The patch of target surface at issue here asks a binder for two kinds of chemistry at once. It is rich in greasy side chains, several of them phenylalanines, which favor nonpolar partners. Scattered among them are acidic side chains and stretches of exposed backbone, which want charge or hydrogen bonds. A binder has to satisfy both within a few ångströms.

The target is a DUF7662 domain-containing protein from Cytobacillus, and the binder is an antibody Fv. Residues are numbered sequentially along each chain shown, and H: and L: mark the binder's heavy and light chains.

Target: MSNRNSKYEPLQNFLKFQKTKSIKMTFFEVEDILGFTLPKSAYEHEAWWDKSDSHTQSFAWKNAHFIAKPNLKEKKVEFVKHIED

Starting design: VH: DVQLQESGPSLVKPSQTLSLTCSVTGDSISNILWSWIRKFPGNRLEYMGFVYQDGSAEYNPSLKSRISITRDTSKNQYYLDLNSVTTEDTATYYCANHLGDYWGQGTLVTVSA VL: DIVLTQSPATLSVTPGNSVSLSCRASQSVRFFLHWYQQKSHESPRLLIKYTPMSASGIPSRFSGSGSGTDFTLSINSVETEDFGMYFCQQRVGRSFTFGGGTKLEIK

Predicted complex (target, then binder):
Amino acid sequence: MSNRNSKYEPLQNFLKFQKTKSIKMTFFEVEDILGFTLPKSAYEHEAWWDKSDSHTQSFAWKNAHFIAKPNLKEKKVEFVKHIED
Amino acid sequence: DVQLQESGPSLVKPSQTLSLTCSVTGDSISNILWSWIRKFPGNRLEYMGFVYQDGSAEYNPSLKSRISITRDTSKNQYYLDLNSVTTEDTATYYCANHLGDYWGQGTLVTVSA
Amino acid sequence: DIVLTQSPATLSVTPGNSVSLSCRASQSVRFFLHWYQQKSHESPRLLIKYTPMSASGIPSRFSGSGSGTDFTLSINSVETEDFGMYFCQQRVGRSFTFGGGTKLEIK
């Protein structure tokens, strides 16, 4: 039982079920999975999507073994499978 | 834990506005996205729209000129207004969270002269 | 709009047998497809979200599969409480279109 109680856990659960190496999603689709809107910093800063341990949202893709690659101009993110990090 | 309850009139005359309230308990409506869905006679479901955390809304394009979804965070309620109704708007109306894992019981609204 | 076509419209089954329900989208929805169950006099119940994820508390006999335009809800060893309507819903377009439904009934 994971006990992070992160509001981003629904994204982690979604990514854990994915079997492909790459998943491209719009920010709207991410928000649909989460059930709430992403913060302004997710729309404005690529750093929000990095793998930093100081960013609690990053555990959603890190724990599912993905790296997030945002495209802020298109309001999209690509999650790429990365098992060894 | 989270419970939703629709309330409002069961009968509305054509050309009037259908107005419904969803009362939410067990969570703050400010935390997540909230939706309205209706079921027509004949078991057809239609997604109507949802309200964002900032109070703005997104609507099914088929309804965009007639629909308004609003909220009152102090009452923990959100609302549906559907203008200029016809008998084709007769349906059971549901409130639900946007993801769809919490639903109200539904309320039948009949549009009839 | 993305149109979802469910087939068959009615499916008769003897309890204990397994069934598959089809949902076909008019254009790709990738994995963004939900399945709901609705029994008489009840609200819809989310079964499968974002193919193939089970919703909380859903029995393991329900499973979702497919991607793109062709999706299947499988019910292994149907139980008497499973009879009712089943709807698919796409989560890509802003209309969040539902399919027309499949009625699962006792044979």
């Amino acid at each position: 039982m994971s006990n992070r109680n992160s509001k981003y856990e629904p994204l982690q659960n979604f990514l854990k079920f994915q079997k492909t190496k790459s998943i491209k999603m719009t920010f709207f689709e991410v928000e649909d999975i989460l059930g709430f809107t992403l913060p302004k910093s997710a729309y404005e800063h690529e750093a929000w999507w990095d793998k930093s341990d100081s960013h609690t949202q990053s555990f959603a893709w890190k724990n599912a073994h993905f790296i997030a690659k945002p495209n802020l101009k298109e309001k999209k993110v690509e999650f790429v499978k990365h098992i060894e990090d | 834990d989270v419970q939703l309850q629709e309330s409002g009139p069961s009968l509305v005359k054509p050309s009037q506005t259908l107005s419904l309230t969803c009362s939410v308990t067990g969570d703050s409506i400010s935390n997540i996205l909230w939706s309205w869905i209706r079921k027509f006679p004949g078991n057809r479901l239609e997604y109507m729209g949802f309200v964002y955390q900032d109070g703005s809304a997104e609507y099914n394009p088929s309804l965009k000129s007639r629909i308004s979804i609003t909220r009152d965070t102090s009452k923990n309620q959100y609302y549906l207004d559907l203008n200029s109704v016809t008998t084709e708007d007769t349906a059971t109306y549901y409130c639900a969270n946007h993801l769809g894992d919490y639903w109200g019981q539904g309320t039948l609204v009949t549009v009839s002269a | 709009d993305i149109v979802l076509t469910q087939s068959p419209a009615t499916l008769s089954v003897t309890p204990g047998n397994s069934v598959s329900l089809s949902c076909r989208a008019s254009q790709s929805v990738r994995f963004f497809l939900h399945w709901y169950q609705q029994k008489s006099h009840e609200s819809p119940r989310l079964l499968i979200k974002y193919t193939p994820m089970s919703a909380s508390g859903i029995p393991s006999r329900f499973s979702g599969s497919g991607s793109g335009t062709d999706f299947t809800l499988s019910i292994n060893s149907v139980e008497t409480e499973d009879f009712g309507m089943y709807f698919c819903q796409q989560r890509v377009g802003r209309s969040f279109t539902f399919g027309g439904g499949t009625k699962l009934e006792i044979k």

Every structure and every binding outcome below was computed, not measured. Each step was compared with the incumbent, the best design so far, which at first was the starting design.

## Step 1: two arginines in light-chain CDR3

The changes were L:R91S and L:R94G. Together they were predicted to diminish binding, so the incumbent stayed. L:Arg91 had formed a salt bridge with target Asp32, while L:Ser91 kept only a hydrogen bond to it. L:Arg94 had packed against target Phe28, and L:Gly94 made no steady contact. Loss of the positive charge facing Asp32 probably contributed, though the pair was not separated.

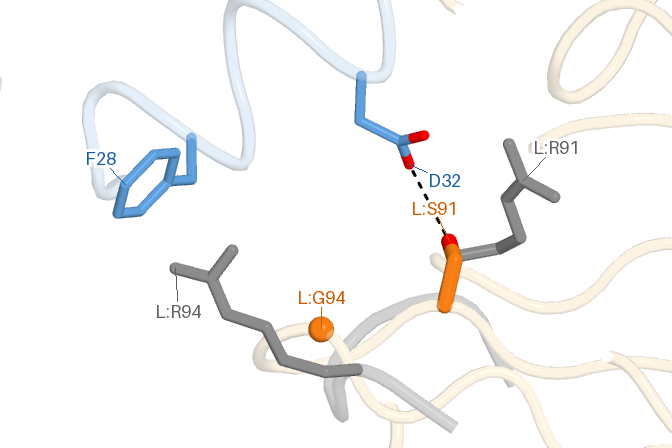
L:R91S and L:R94G near target Phe28 and Asp32, with the old side chains in gray, the new ones in orange and the target's residues in blue. Here and below, any dashes link polar atoms that lie close in one sampled model; only those that persist from model to model count as bonds in the text.

## Step 2: three positions across both chains

H:N31I, H:Q53M and L:R30W were made together. Predicted affinity was lower, and the changes were dropped. H:Gln53 had packed on target Phe36 and hydrogen-bonded to Thr37, at both its side chain and its backbone. L:Arg30 had paired with target Glu29 and reached the backbone of Lys24, while H:Asn31 only grazed Phe36. The new side chains could not be placed reliably. One plausible factor is that all three replacements are largely nonpolar, and two of them took the place of hydrogen-bonding residues.

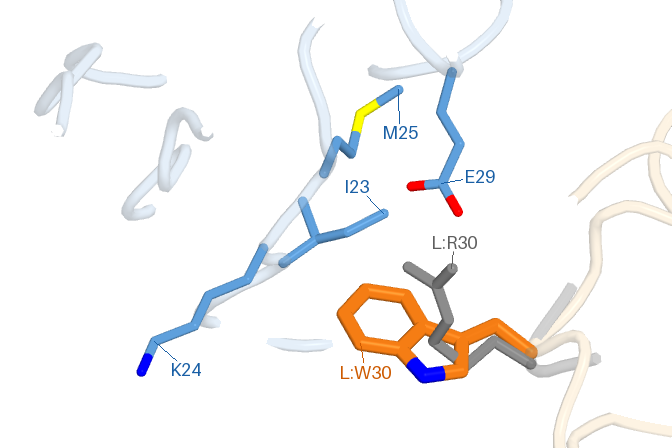
L:R30W near target Ile23, Lys24, Met25 and Glu29.

## Step 3: light-chain position 94

L:R94K, made alone, left predicted affinity about where it was, and the incumbent was kept. L:Arg94 had packed on target Phe28; L:Lys94 made only slight contact with it. Elsewhere, H:Leu99 now packed on target Gly35, and L:Phe31 on Phe14 and Ile23. Both versions of residue 94 carry a positive charge, which may be why so little changed.

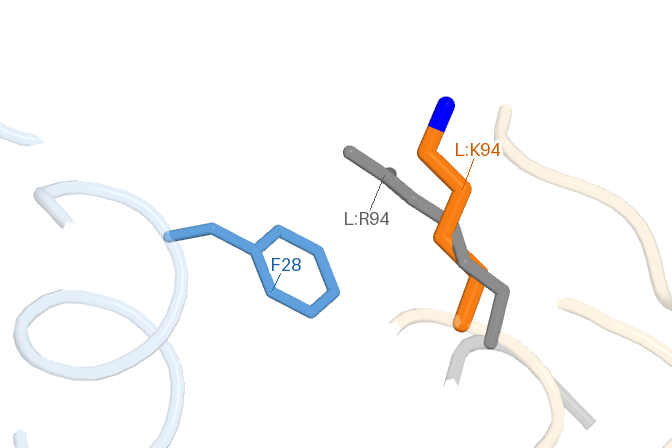
L:R94K near target Phe28.

## Step 4: two light-chain arginines

Here L:R30L was combined with L:R91K. The pair was predicted to diminish binding sharply and was not carried forward. In the incumbent, L:Arg30 bridged to target Glu29 and L:Arg91 to Asp32. Neither replacement had a dependable modelled position. Leucine has no charge to offer Glu29, a likely part of the problem. Lysine does keep its charge, so the contacts do not show how much L:R91K added.

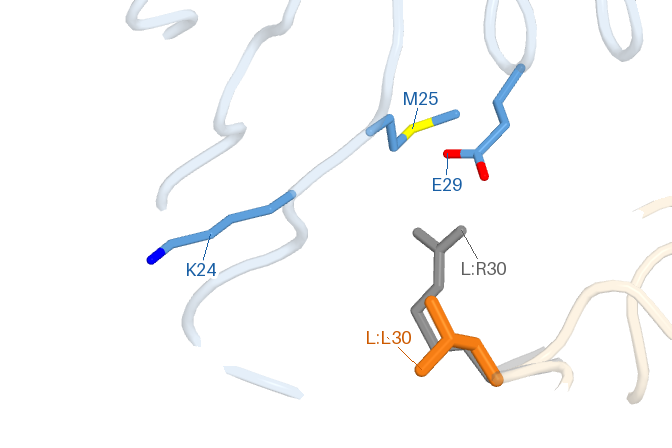
L:R30L near target Lys24, Met25 and Glu29, with the variant laid onto the earlier design's pose.

## Step 5: heavy-chain CDR1 and CDR3

The changes were H:L33H and H:L99Q. This pair was predicted to boost binding, and it became the new incumbent. H:His33 kept the backbone-to-backbone hydrogen bond with target Gly35 and the packing on Gly35 and Phe36, and its side chain added a hydrogen bond to the backbone of Thr37. H:Leu99 had only brushed Asp32; H:Gln99 hydrogen-bonded to the backbone of Ile33 and packed on Gly35. Some packing was lost, by H:Phe50 on Phe28 and by H:His98 on Asp32. The likely gain is polar side chains meeting exposed backbone, but the two changes were not tested apart.

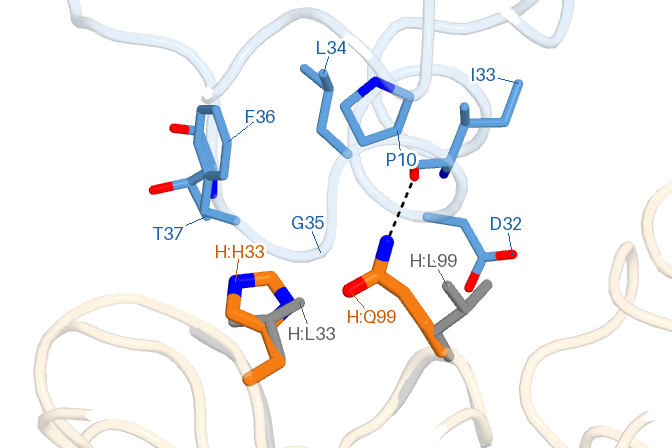
H:L33H and H:L99Q near target Pro10, Asp32, Ile33, Leu34, Gly35, Phe36 and Thr37.

## Step 6: CDR1 of both chains and light-chain CDR3

H:N31Q, L:R30G and L:R91Y came as a set. Predicted affinity was far lower, so the incumbent held. H:Gln31 touched target Phe36 as lightly as H:Asn31 had. L:Gly30 lost the contacts with Glu29 and Lys24, and L:Tyr91 packed on Asp32 without a salt bridge. Two positive charges facing two acidic residues were gone, which probably accounts for much of the drop.

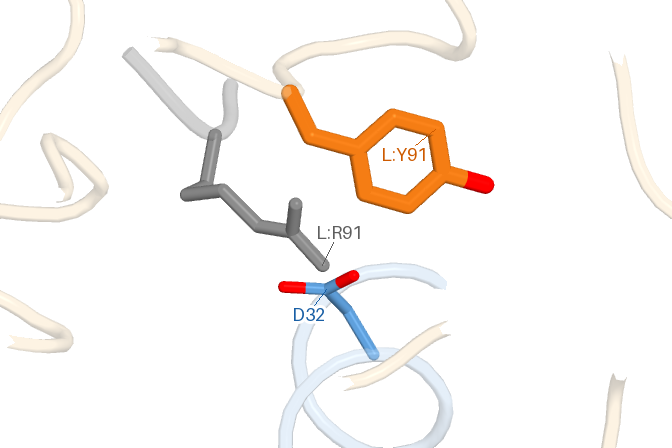
L:R91Y near target Asp32.

## Step 7: light-chain position 93

L:G93Q on its own made almost no difference to predicted affinity, and it was not kept. L:Gly93 had no steady contact with the target, and L:Gln93 merely skimmed Phe28. H:Gln99 picked up a hydrogen bond to the backbone of target Leu34. The small effect fits a position at the margin of the interface.

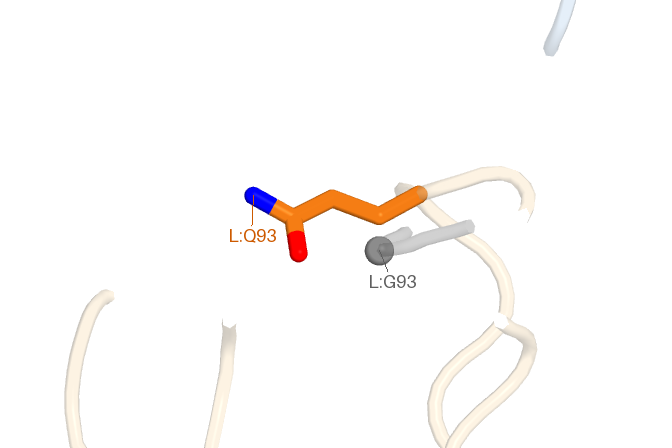
L:G93Q, with no target residue close enough to be drawn.

## Step 8: heavy-chain position 98

The single change H:H98Y was predicted to boost binding, and it was carried forward. H:His98 had hydrogen-bonded to target Asp32; H:Tyr98 did the same and also packed against it. Around it, H:Gln99 gained a hydrogen bond to the backbone of Leu34 and L:Phe31 packed on Ile23. Three contacts were lost: H:His33 with the Thr37 backbone, L:Phe32 with Met25, and L:Arg94 with Phe28. Tyrosine's larger ring, with its hydroxyl, may simply offer Asp32 more to hold.

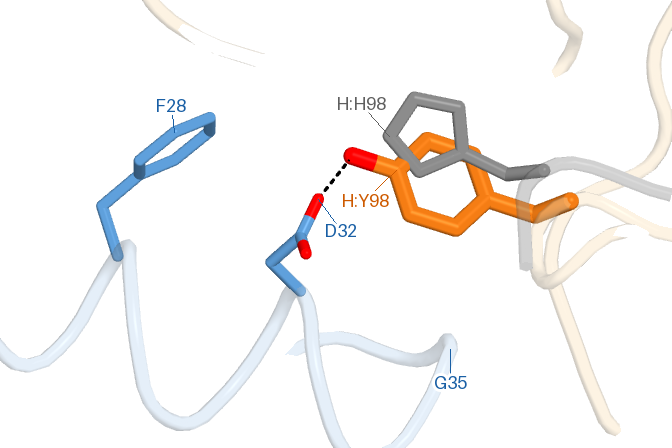
H:H98Y near target Phe28, Asp32 and Gly35.

## Step 9: an aromatic in each CDR1

H:N31Y was paired with L:F32W. The pair was predicted to diminish binding and was set aside. The direct contacts barely moved: H:Tyr31 still only grazed target Phe36, and L:Trp32 packed on Glu29 as L:Phe32 had. L:Arg91 stopped packing on Asp32. These contacts do not really explain the result.

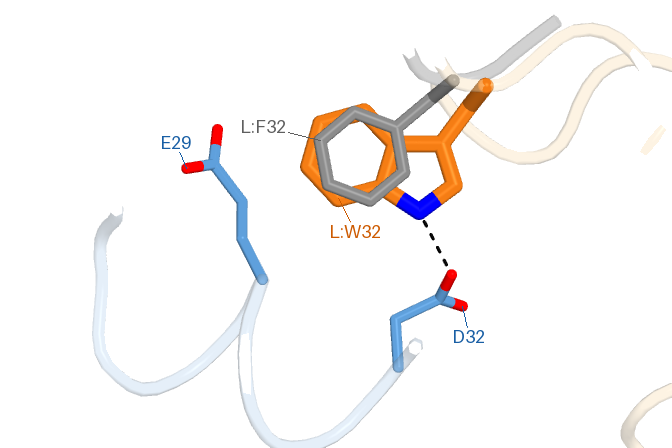
L:F32W near target Glu29 and Asp32.

## Step 10: three positions, two of them in the light chain

The set was H:G26H, L:F31Q and L:Y50N. Predicted affinity fell a long way, and the incumbent remained. H:His26 made no steady contact, and neither had H:Gly26. L:Gln31 kept its packing on target Phe14 but lost Ile23. L:Asn50 still hydrogen-bonded to the Asp32 backbone, but no longer to its side chain, and its packing on Phe14 and Ile33 was gone. The binder also shifted, costing H:His33 its contacts with Gly35. Swapping two aromatic rings for smaller polar groups beside greasy residues probably hurt.

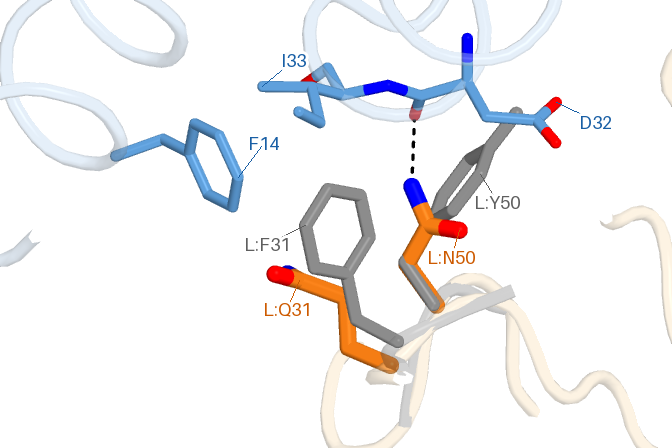
L:Y50N and L:F31Q near target Phe14, Asp32 and Ile33, with the old binder laid onto the new pose.

## Step 11: three light-chain positions

L:F31L, L:M53Y and L:R91N were made together. They were predicted to diminish binding greatly, and none was retained. L:Leu31 lost target Phe14 and Ile23. L:Met53 had packed on Asn13, Phe14 and Phe17, but L:Tyr53 packed only on Phe17. L:Asn91 had slight contact with Asp32 in place of a salt bridge. The missing charge at 91 is a likely contributor, but the set cannot be split.

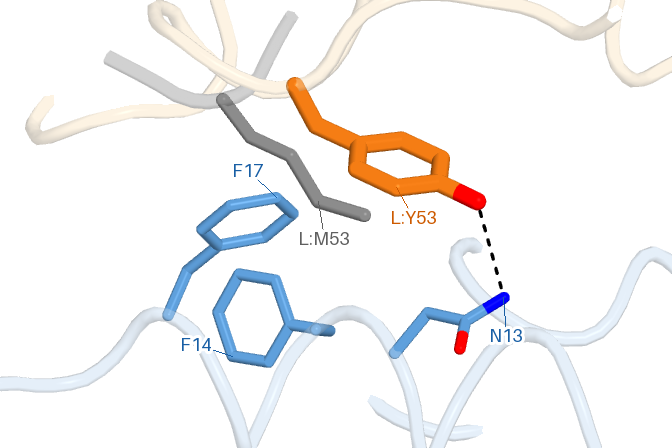
L:M53Y near target Asn13, Phe14 and Phe17.

## Step 12: light-chain CDR1 and CDR2

The changes L:R30Y, L:F31L and L:Y50R gave a far lower predicted affinity, so the incumbent went on unchanged. L:Tyr30 and L:Leu31 made no steady contact. L:Arg50 hydrogen-bonded to the backbone of target Asp32 and Ile33 and packed on Ile33, but lost Phe14. The whole binding pose was different, so losses are hard to assign. Removing the charge that faced Glu29 may have helped to unseat it.

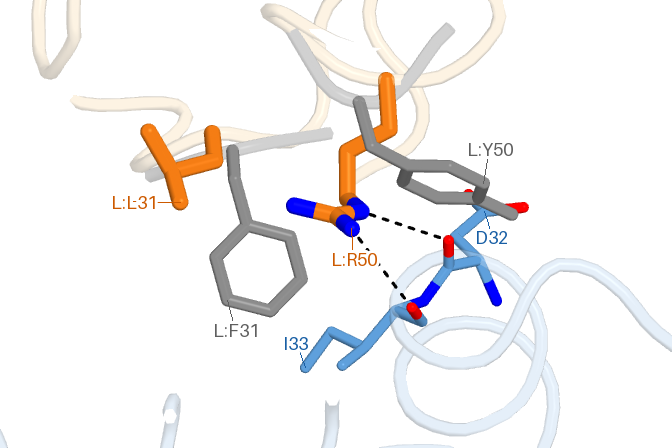
L:Y50R and L:F31L near target Asp32 and Ile33, with the old binder laid onto the new pose.

## Step 13: heavy-chain position 32

H:I32H, tried alone, was predicted to diminish binding and was not kept. H:Ile32 had packed on target Gly35. H:His32 came only marginally close to Leu34, Gly35 and Phe36. A more polar ring is probably a poorer match for this largely nonpolar spot.

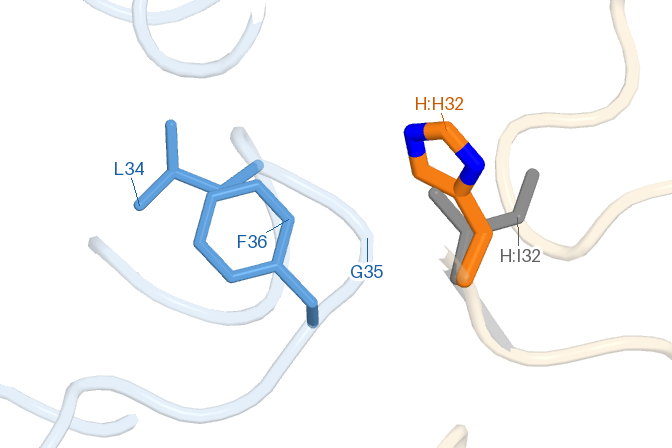
H:I32H near target Leu34, Gly35 and Phe36.

## Step 14: heavy-chain position 31

With H:N31S as the only change, predicted affinity was essentially level, and the incumbent stayed. Asparagine and serine alike just grazed target Phe36. With so little contact to lose, a small effect is unsurprising.

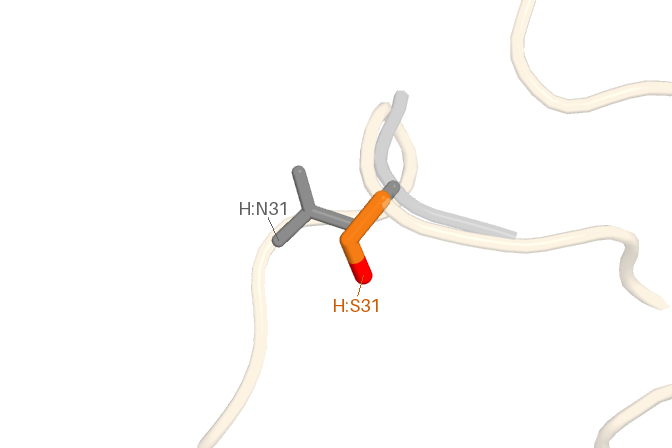
H:N31S, with no target residue close enough to be drawn.

## Step 15: heavy-chain position 26 and light-chain position 50

H:G26T and L:Y50W were combined, and the pair was predicted to diminish binding severely. It was discarded. H:Thr26, like H:Gly26, made no steady contact. L:Trp50 packed on target Phe14, Asp32 and Ile33 and kept a hydrogen bond to the Asp32 side chain, but lost the one to its backbone. H:Tyr52 also let go of Thr37. Tryptophan's extra bulk may fit poorly here, though the contacts alone hardly account for so large a drop.

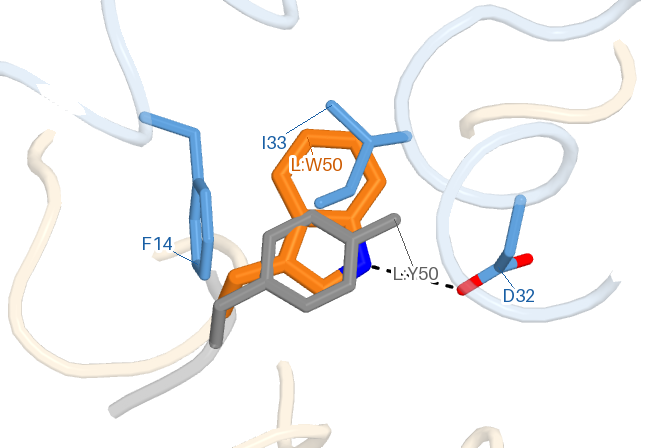
L:Y50W near target Phe14, Asp32 and Ile33.

## Step 16: heavy-chain position 32 again

H:I32V alone left predicted affinity much the same, and it was not adopted. H:Val32 packed on target Gly35 just as H:Ile32 had. Both side chains are nonpolar and similar in size, which probably explains the match.

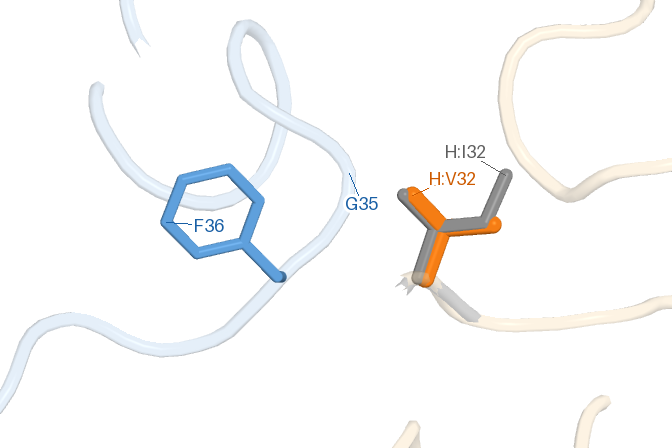
H:I32V near target Gly35 and Phe36.

## Step 17: one heavy-chain and two light-chain positions

The changes were H:Q53N, L:P52S and L:R94K. Predicted affinity was higher for the three together, and they were carried forward. H:Asn53 kept the packing on target Phe36 and both hydrogen bonds to Thr37, giving up only some packing on Thr37. L:Ser52 packed on Phe17, which L:Pro52 had merely brushed. Residue 94 had no steady contact before or after. The firmer contact with Phe17 may have helped, but the gain belongs to the set.

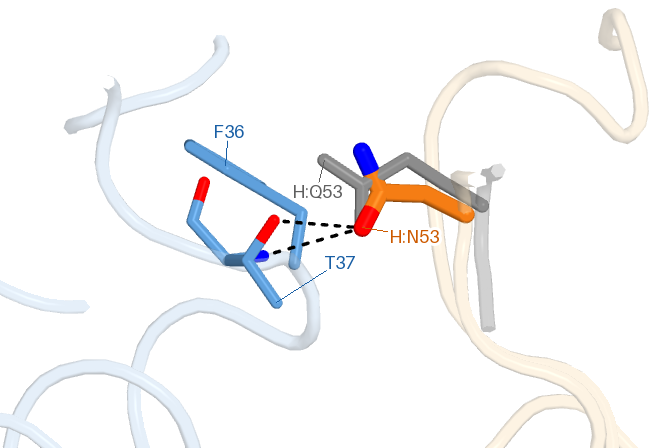
H:Q53N near target Phe36 and Thr37.

## The best design

The step 17 design finished as the best overall, with predicted affinity far higher than the start. It carries H:L33H, H:Q53N, H:H98Y, H:L99Q, L:P52S and L:R94K.

Final design: VH: DVQLQESGPSLVKPSQTLSLTCSVTGDSISNIHWSWIRKFPGNRLEYMGFVYNDGSAEYNPSLKSRISITRDTSKNQYYLDLNSVTTEDTATYYCANYQGDYWGQGTLVTVSA VL: DIVLTQSPATLSVTPGNSVSLSCRASQSVRFFLHWYQQKSHESPRLLIKYTSMSASGIPSRFSGSGSGTDFTLSINSVETEDFGMYFCQQRVGKSFTFGGGTKLEIK

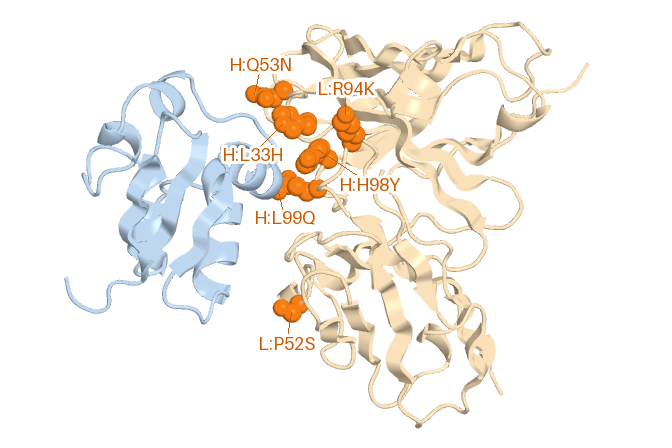
The whole final complex, with the target in pale blue, the binder in pale orange and the side chains that differ from the start as orange spheres.

## What this target wants from a binder

The predictions favor arginine at L:30 and L:91, facing target Glu29 and Asp32. Every replacement tried at either position came in a set that lost predicted affinity. Lysine at L:91 was among them, so positive charge alone may not be enough there, although it was tested only alongside the loss of L:Arg30.

They also favor polar side chains that can reach exposed backbone: histidine at H:33 and glutamine at H:99 near Ile33 to Thr37, and asparagine or glutamine at H:53 over Phe36 and Thr37. At H:98, tyrosine has the clearest support, since it was tested alone and both packs on and hydrogen-bonds to Asp32.

The greasy side of the site appears to want L:Phe31, L:Tyr50 and L:Met53 left as they are. Asparagine, arginine and tryptophan at L:50 all appeared in sets that did far worse, but no change at these three positions was isolated. H:32 should stay nonpolar: valine matched isoleucine, while histidine was worse.

The edges look more forgiving. Serine at H:31, glutamine at L:93 and lysine at L:94 each made little difference alone. What the predictions advise against is giving up the charges that face Glu29 and Asp32, or putting a polar ring at H:32.